# Side-chain replacements in a nanobody against a DUF1330 protein

The target is a DUF1330 domain-containing protein from Bacteroidota: MQLIQIFLPLIEKETKDFARNLYTEIRKELMENFGGITTYTRSPATGLWKEESDKTVKDKIIIYEVMAEDLNRDWWKQYKQNLEEQFQQDEIIIRTWKIDVL

The starting binder is a nanobody, numbered sequentially rather than by an antibody scheme: QVQLQESGGGLVAAGGSLRLSCAASGNTDNINVMGWYRQAPGKERELVASILRNGYADYADSVKGRFTISRDNAKNTVYLAMASLKPEDTAVYYCAALSFSREYGRSFAVDTTLYWGQGTQVTVSS

Modelled complex:
């Protein structure tokens, strides 16, 4: 089994109701392709990294997580690009590792 | 740096139909979400419908099944087809567009700007 985690930006401004369907569409797509999703949204993680200016950027993130028997790399490459376009980001981080489900 | 122009409002009898249009101009490349809000006299502005660039749409419960949002990306225009109109649909309808800022490098940050049209009046008579 592969565990796949998608790190998504959290939109917290007064516009979050207007942007809600970005997240709804993602959950629907993942449910249809993987049959289940785990969301880590109640306690958003904080990401820290340096930019080229040596400035530390701090963002809130949410995590959408799925399990798959196999990792379809072509599908995930295309889906990663779709998410990057949706959020207007240079990169959306998707992590995966092998797991055993008992 | 985005301008929104609504059209198509007016007076209509209950049970009738209207079609609103909103054309976006200016720096429209980063607009992902477009949609419609409405504000009745003495009430707060409320979301009616929104649509993503890829066509995925969402609706307020009060308009589901009666209103249809659509979008022409080539014309940067969003439409609201309103059917089975009720007196409680009477409001000023505002077009809205959400622009995302591109972030330099790897980032989880999404900076957004919400643009508004000037509004178009819809009045539904009983």
């Amino acid at each position: 089994m592969q565990l796949i985690q998608i790190f998504l930006p959290l939109i917290e401004k007064e516009t979050k109701d207007f942007a809600r369907n970005l997240y709804t569409e993602i959950r629907k797509e993942l449910m249809e392709n993987f049959g289940g999703i785990t969301t880590y949204t109640r306690s958003p993680a904080t990401g820290l990294w340096k930019e080229e200016s040596d400035k530390t950027v701090k963002d809130k993130i949410i995590i959408y997580e799925v399990m798959a028997e196999d990792l379809n790399r072509d599908w995930w490459k295309q889906y990663k690009q779709n998410l990057e376009e949706q959020f207007q980001q240079d990169e959306i981080i998707i992590r995966t590792w092998k797991i055993d489900v008992l | 740096q985005v301008q929104l122009q609504e059209s198509g409002g007016g007076l209509v009898a209950a049970g009738g139909s209207l079609r609103l249009s909103c054309a976006a101009s200016g720096n429209t490349d980063n607009i992902n979400v477009m949609g419609w809000y409405r504000q009745a006299p003495g009430k707060e502005r409320e979301l009616v419908a929104s649509i993503l660039r890829n066509g995925y749409a969402d609706y307020a419960d009060s308009v589901k099944g009666r209103f249809t949002i659509s979008r022409d990306n080539a014309k940067n225009t969003v439409y609201l087809a309103m059917a089975s109109l009720k007196p409680e649909d009477t409001a000023v309808y505002y077009c809205a567009a959400l622009s995302f800022s591109r972030e330099y490098g790897r980032s989880f940050a999404v900076d957004t700007t919400l643009y508004w049209g000037q509004g178009t009046q819809v009045t539904v008579s009983s």

All structures and binding outcomes here are computed predictions, not experimental measurements.

## The CDR3 loop

The first step makes the replacement Y104G in the binder, removing a ring that only grazes target Asp90. Following Y104G, the complex shows essentially unchanged predicted binding, and the starting design remains the running best. Glycine makes no lasting contact. Nearby binder residues lose contacts with target Gln89, Asp90 and Glu91, while binder Thr112 gains one with target Ile11, perhaps in compensation.

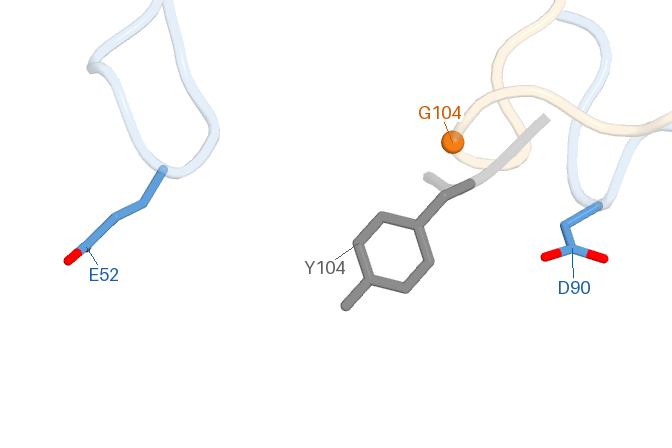
Y104G beside target Glu52 and Asp90, with the old side chain gray, the new one orange and target residues blue. Throughout, dashed lines are the polar contacts of just the one model drawn; the text goes by what most predictions agree on, which may be fewer bonds.

F108H alters a binder ring lying among target Phe7, Gly47, Trp49, Asp59, Ile61 and Ile93. The prediction reads as probably no real difference in affinity, so phenylalanine stays. Histidine keeps most of these neighbours, and its backbone hydrogen bond moves from target Asp59 to Gln89. Another flat ring apparently serves this largely hydrophobic patch.

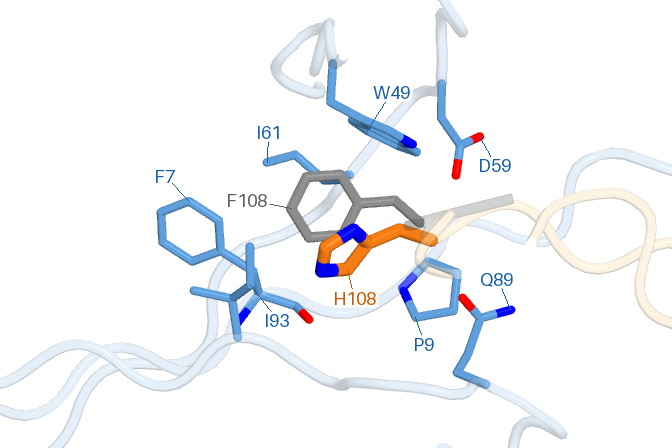
F108H among target Phe7, Trp49, Ile61 and Ile93.

## CDR2 and CDR3 along the target's helices and loops

L52I rearranges a CDR2 side chain resting against target Asn21, Leu22 and Glu25. Predicted affinity improves over the running best, and the replacement is kept. Isoleucine touches the same residues, while binder Ser50 gains a backbone hydrogen bond to target Asn21. Branching nearer the backbone may seat CDR2 better on this helix.

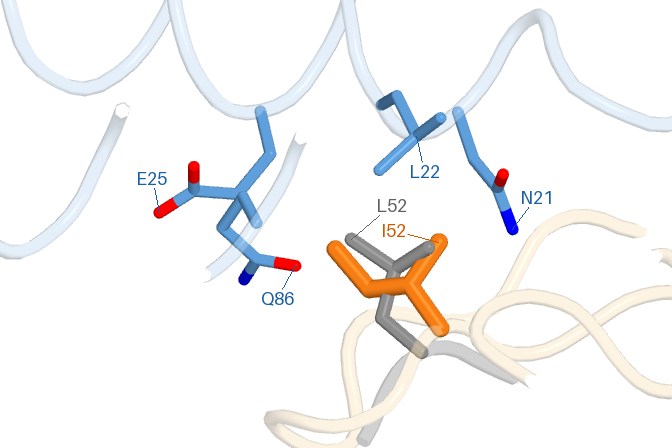
L52I against target Asn21, Leu22 and Glu25.

F100I replaces a CDR3 ring that touches target Ile11, Leu22, Phe87 and Gln88. The variant's modelled affinity seems higher, and it becomes the running best. Isoleucine retains the Gln88 contact, while binder Val110 meets target Ile11 and binder Thr112 hydrogen-bonds to target Thr15. Less bulk may let the rest of the loop settle.

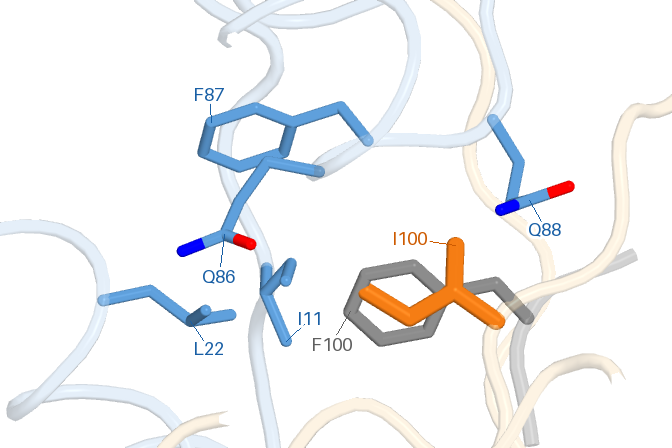
F100I near target Ile11, Leu22, Phe87 and Gln88.

I52Y puts an aromatic ring where the binder's isoleucine meets target Asn21, Leu22 and Glu25. Against the target, this is predicted to make a far worse binder, and isoleucine stays. No reliable bound arrangement emerges, so there are no contacts to interpret. The ring is plausibly too large for the site.

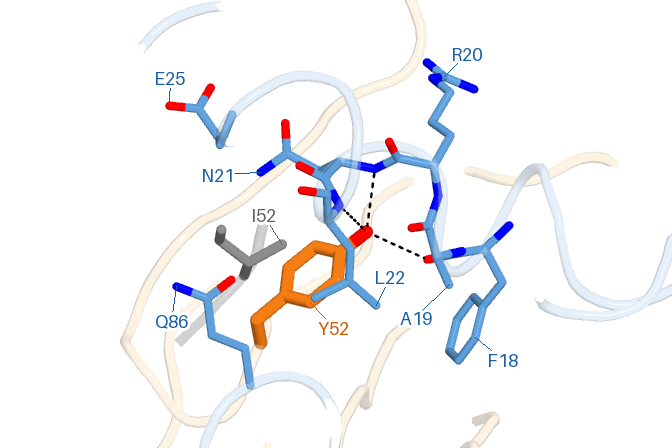
I52Y with target Phe18, Asn21, Leu22 and Glu25.

Y56F removes the hydroxyl from a CDR2 tyrosine lying along target Asn21, Thr24, Glu25 and Lys28. Following Y56F, computed binding is about the same, and the replacement is set aside. Phenylalanine covers the same residues without the backbone hydrogen bond to Asn21, suggesting that the ring does the useful work.

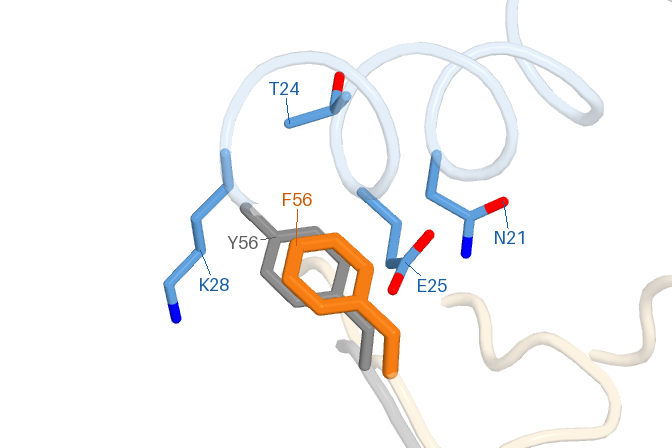
Y56F along target Asn21, Thr24, Glu25 and Lys28.

S107P constrains CDR3 at a serine that only brushes target Trp49 and Gln89. The likely reading is no real change in predicted affinity, and serine remains. Proline rests on Trp49, but binder Ile100 loses target Gln88, possibly an even trade.

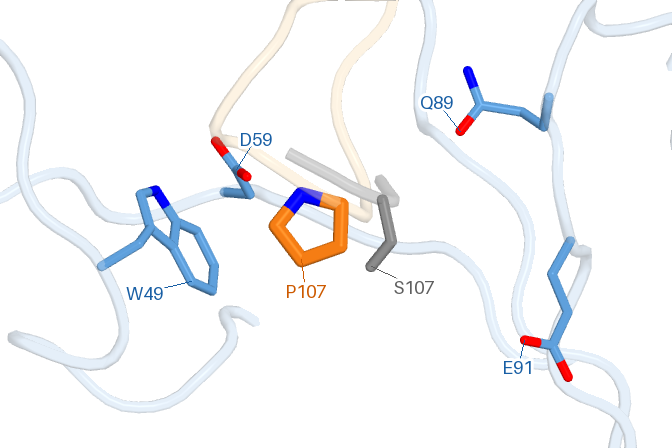
S107P beside target Trp49 and Gln89.

N54L replaces a CDR2 asparagine that hydrogen-bonds to target Glu25. Predicted affinity declines from the running best, which keeps asparagine. Leucine touches target Gln86 instead, which probably cannot make up for depriving a carboxylate of its polar partner.

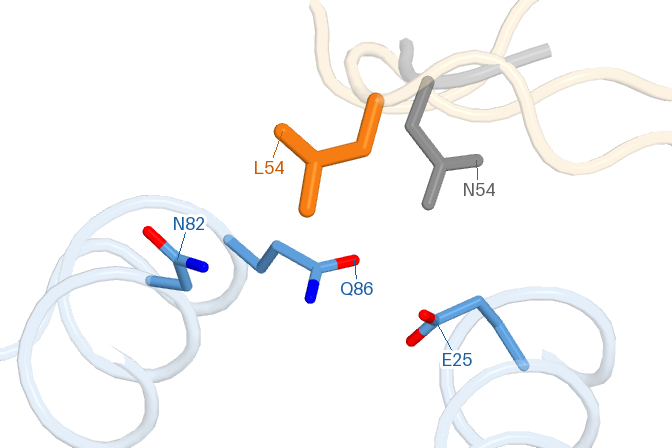
N54L near target Glu25, Asn82 and Gln86.

A96L enlarges a residue at the base of CDR3 that contacts target Phe18. The variant's computed affinity appears to match the running best, so alanine stays. Leucine also touches Phe18, and binder Asn30 reaches target Gln88. The extra bulk seems tolerated but unrewarded.

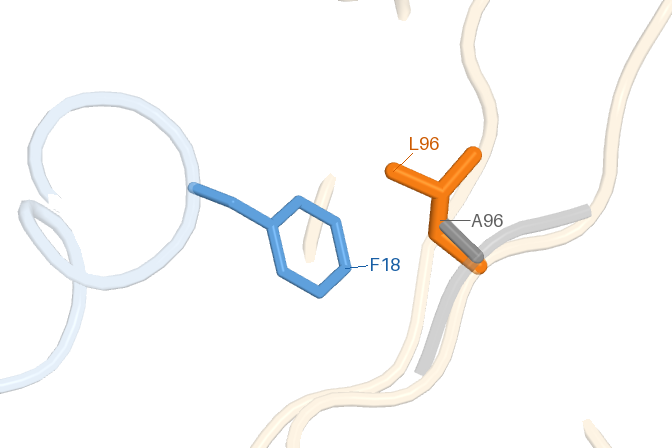
A96L beside target Phe18.

R102K exchanges a CDR3 arginine that lies against target Gln88 and forms a salt bridge with target Asp90. In the prediction this makes for an equivalent binder, and arginine is retained. Lysine preserves both interactions, so either positive side chain seems adequate.

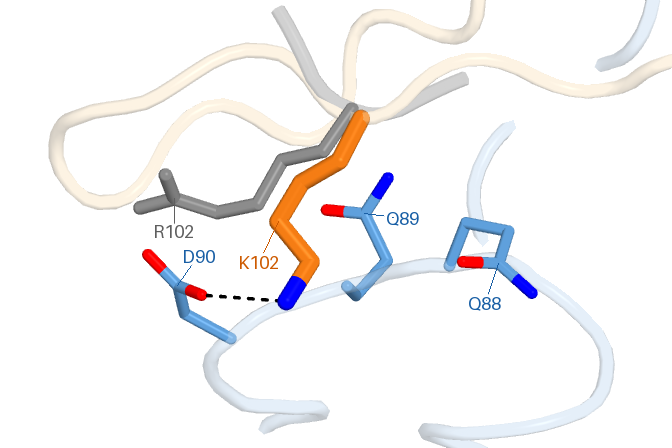
R102K with target Gln88, Gln89 and Asp90.

## Polar positions across the binding loops

The next step combines N32Q, Y56F and D58L. Binder Asn32 hydrogen-bonds to the backbone of target Gln86, binder Tyr56 lies along the target helix from Asn21 to Lys28, and binder Asp58 scarcely reaches target Asn21. Following these replacements, the complex shows improved predicted binding, and all three enter the running best.

Binder Gln32 only skims target Glu85, Gln86 and Gln88, Phe56 keeps the ring's packing, and Leu58 settles against target Asn21 and Thr24. A more nonpolar face on the helix may help, but no single replacement can take the credit, and Y56F alone makes little difference.

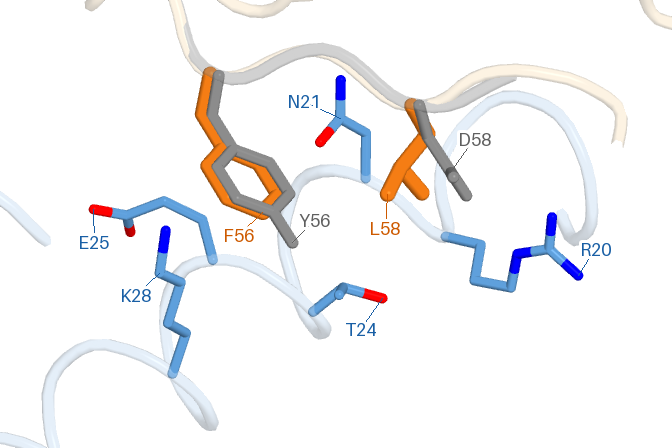
Y56F and D58L along target Arg20, Asn21, Thr24, Glu25 and Lys28.

L58N, R106I and T112Q also come together. Binder Leu58 touches target Asn21 and Thr24, binder Arg106 pairs with target Glu91, and binder Thr112 contacts target Ile11 while hydrogen-bonding to Thr15. The prediction points to a probable large loss of affinity, and none is kept.

Binder Asn58 makes only glancing contact, Ile106 trades the salt bridge for packing on target Ile93, and Gln112 moves from target Ile11 to Glu12 while keeping its hydrogen bond. Binder Ile100 also loses target Phe87. These losses may add up, but their shares cannot be separated.

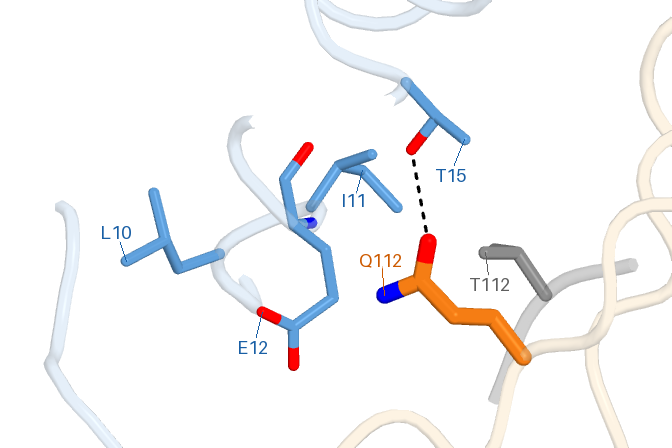
T112Q near target Ile11, Glu12 and Thr15.

E103K reverses the charge of a CDR3 residue that touches target Gln89 and forms backbone-to-backbone hydrogen bonds with target Gln88 and Asp90. Computed affinity shows no real departure from the running best, so glutamate stays. Lysine loses the Gln89 contact but keeps the bonds, suggesting that the main chain matters most here.

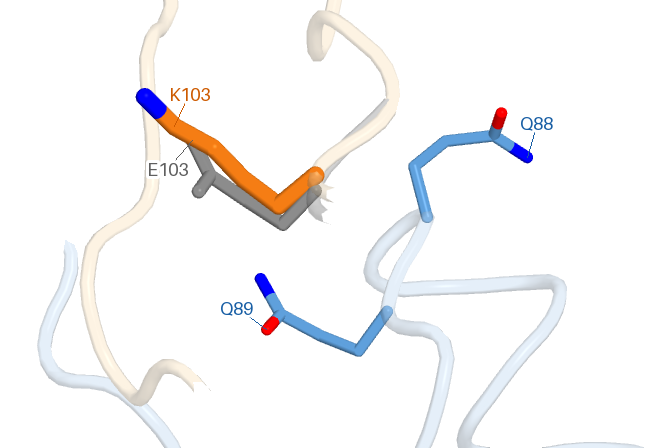
E103K beside target Gln88 and Gln89.

L58D restores the binder's original aspartate where leucine rests on target Asn21 and Thr24. Seemingly, predicted affinity is about the same, and leucine remains. Aspartate hardly meets Asn21, so leucine's packing looks dispensable. The earlier joint gain may therefore owe more to N32Q or to combined small effects, which the contacts do not resolve.

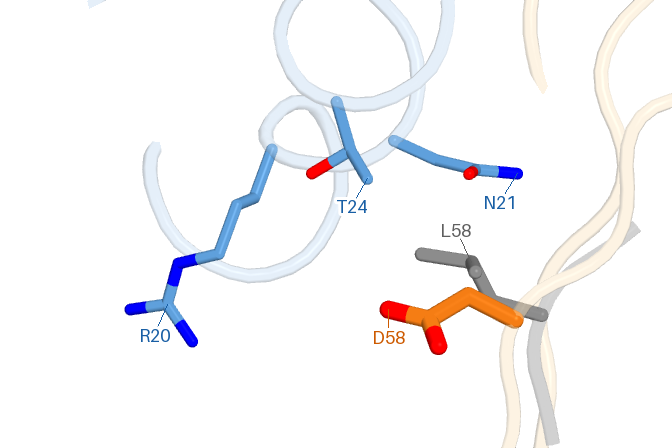
L58D near target Arg20, Asn21 and Thr24.

## The surface around target Phe18

G35F adds a ring at a CDR1 glycine in marginal contact with target Phe18. Against the target, it makes for a far worse binder in the prediction, and glycine stays. The new ring touches Phe18, but the binder shifts: its Leu47 and Ala96 lose Phe18, and its Phe108 loses target Trp49. Glycine probably leaves room that the target's ring needs.

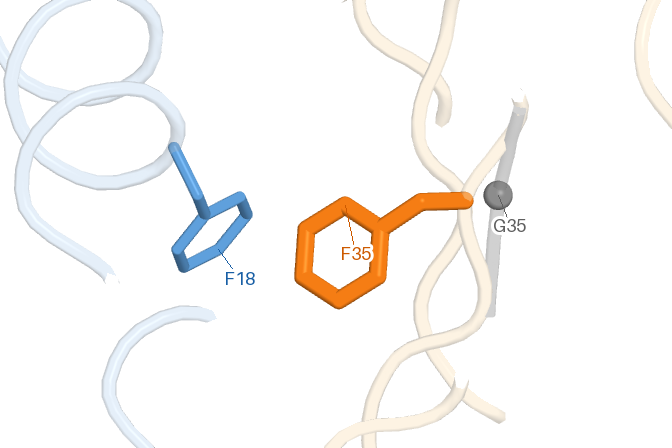
G35F beside target Phe18, with the old binder laid onto the new pose.

S50R lengthens a CDR2 residue that touches target Phe18 and makes a backbone hydrogen bond to target Asn21. Following S50R, modelled binding is impaired, and serine is retained. Arginine adds hydrogen bonds to target Asn21 and the backbone of target Asp17, but brings its positive charge close to target Arg20. Repulsion or crowding may outweigh the added bonds.

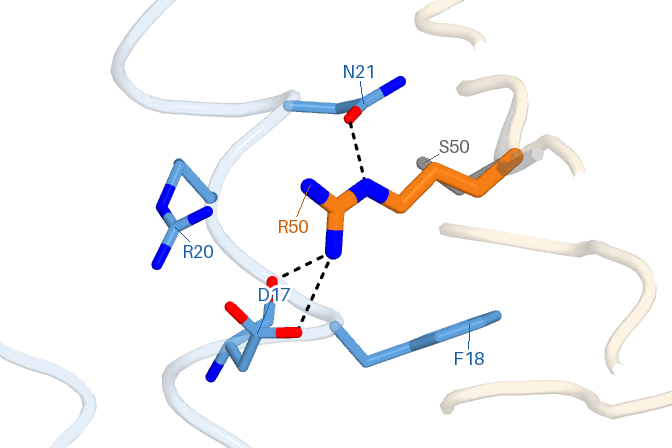
S50R among target Asp17, Phe18, Arg20 and Asn21.

L114I moves the branch in a CDR3 side chain touching target Thr15 and Phe18. The prediction suggests no real difference in affinity, so leucine stays. Isoleucine keeps both contacts, and either shape seems to fit.

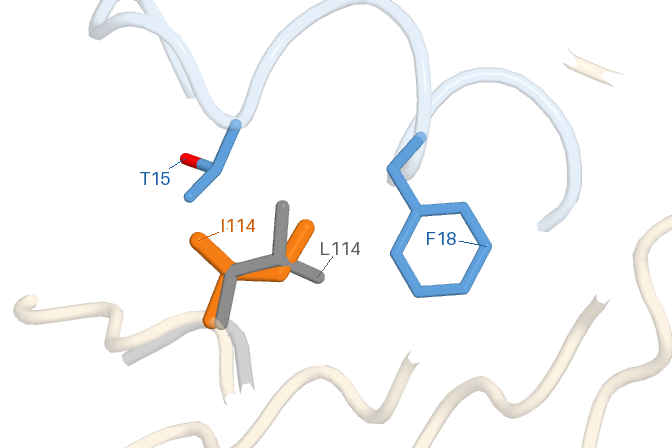
L114I against target Thr15 and Phe18.

## CDR3 beside target Phe87 and Gln88

I100A shortens the binder side chain that, in the running best, rests on target Phe87 and Gln88. Expected affinity declines, and isoleucine is kept. Alanine only grazes target Phe87 and Gln89, and binder Arg102 and Glu103 lose contacts with target Gln88. New polar contacts from binder Gln32 and Arg53 apparently cannot offset a less well supported loop.

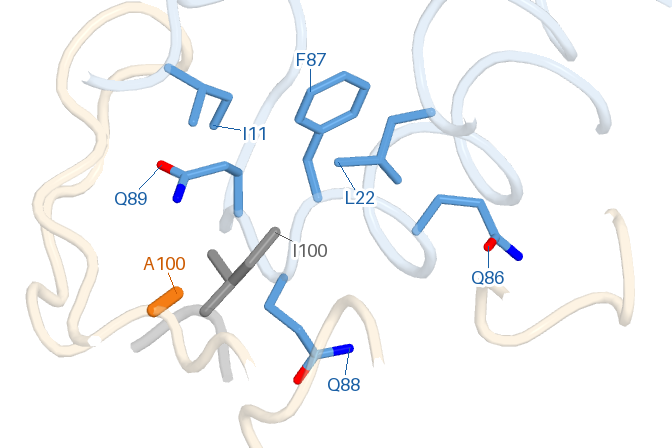
I100A near target Phe87, Gln88 and Gln89.

I100N substitutes a polar side chain of similar size for that same isoleucine on target Phe87 and Gln88. The variant's predicted affinity seems lower than that of the running best, which stands. Asparagine hydrogen-bonds to the Gln88 backbone but loses the packing, and binder Arg102 loses its salt bridge with target Asp90. Taken with phenylalanine and alanine, this suggests a preference for a medium-sized nonpolar residue.

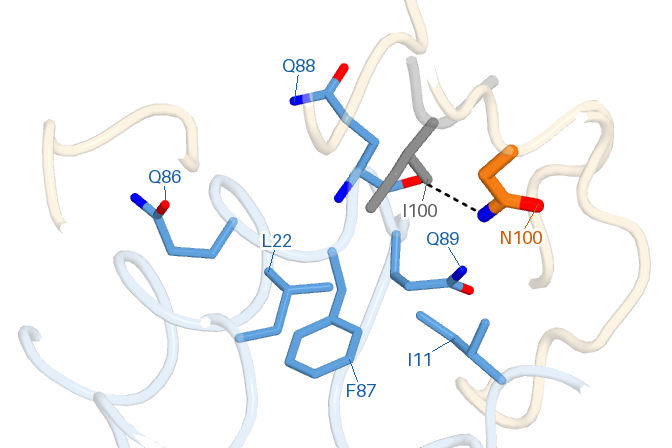
I100N near target Gln86, Phe87 and Gln88.

## The interface as a whole

The best design overall carries N32Q, L52I, Y56F, D58L and F100I. It is predicted to bind far better than the starting design, with moderate confidence in the modelled interface.

Its sequence is: QVQLQESGGGLVAAGGSLRLSCAASGNTDNIQVMGWYRQAPGKERELVASIIRNGFALYADSVKGRFTISRDNAKNTVYLAMASLKPEDTAVYYCAALSISREYGRSFAVDTTLYWGQGTQVTVSS

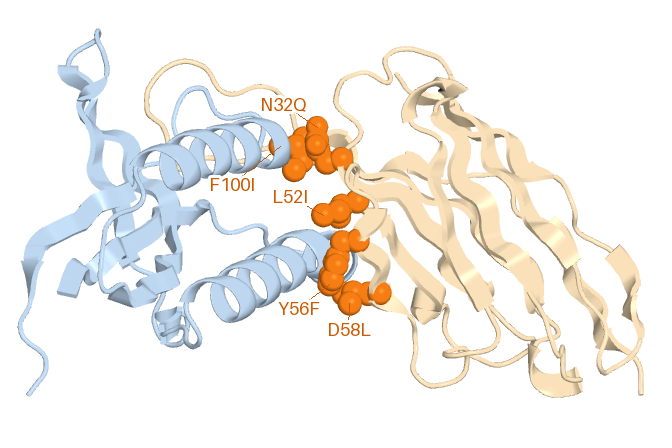
The final complex, with the target pale blue, the binder pale orange and side chains that differ from the start as orange spheres.

The predictions favor a binder that surrounds target Phe18 with a largely nonpolar surface, supplied here by Val33, Tyr37, Leu47, Ser50, Ala96, Leu98 and Leu114, with Gly35 leaving space. Further along that helix, they favor isoleucine at binder position 52, a ring at 56, and a residue at 54 that can hydrogen-bond to target Glu25.

In CDR3, they favor a medium-sized aliphatic residue at 100 and accept either phenylalanine or histidine at 108, against target Phe7, Trp49, Ile61 and Ile93. Backbone hydrogen bonds from binder positions 103, 105 and 109 fasten the loop, while Val110 and Thr112 cover target Ile11. Positive side chains at binder 102 and 106 meet target Asp90 and Glu91, although the latter bridge can vanish without a predicted penalty.

The changes to avoid in the binder, by these predictions, are large rings at 35 or 52, arginine at 50, a nonpolar residue at 54, a tiny or polar one at 100, and the combination of L58N, R106I and T112Q.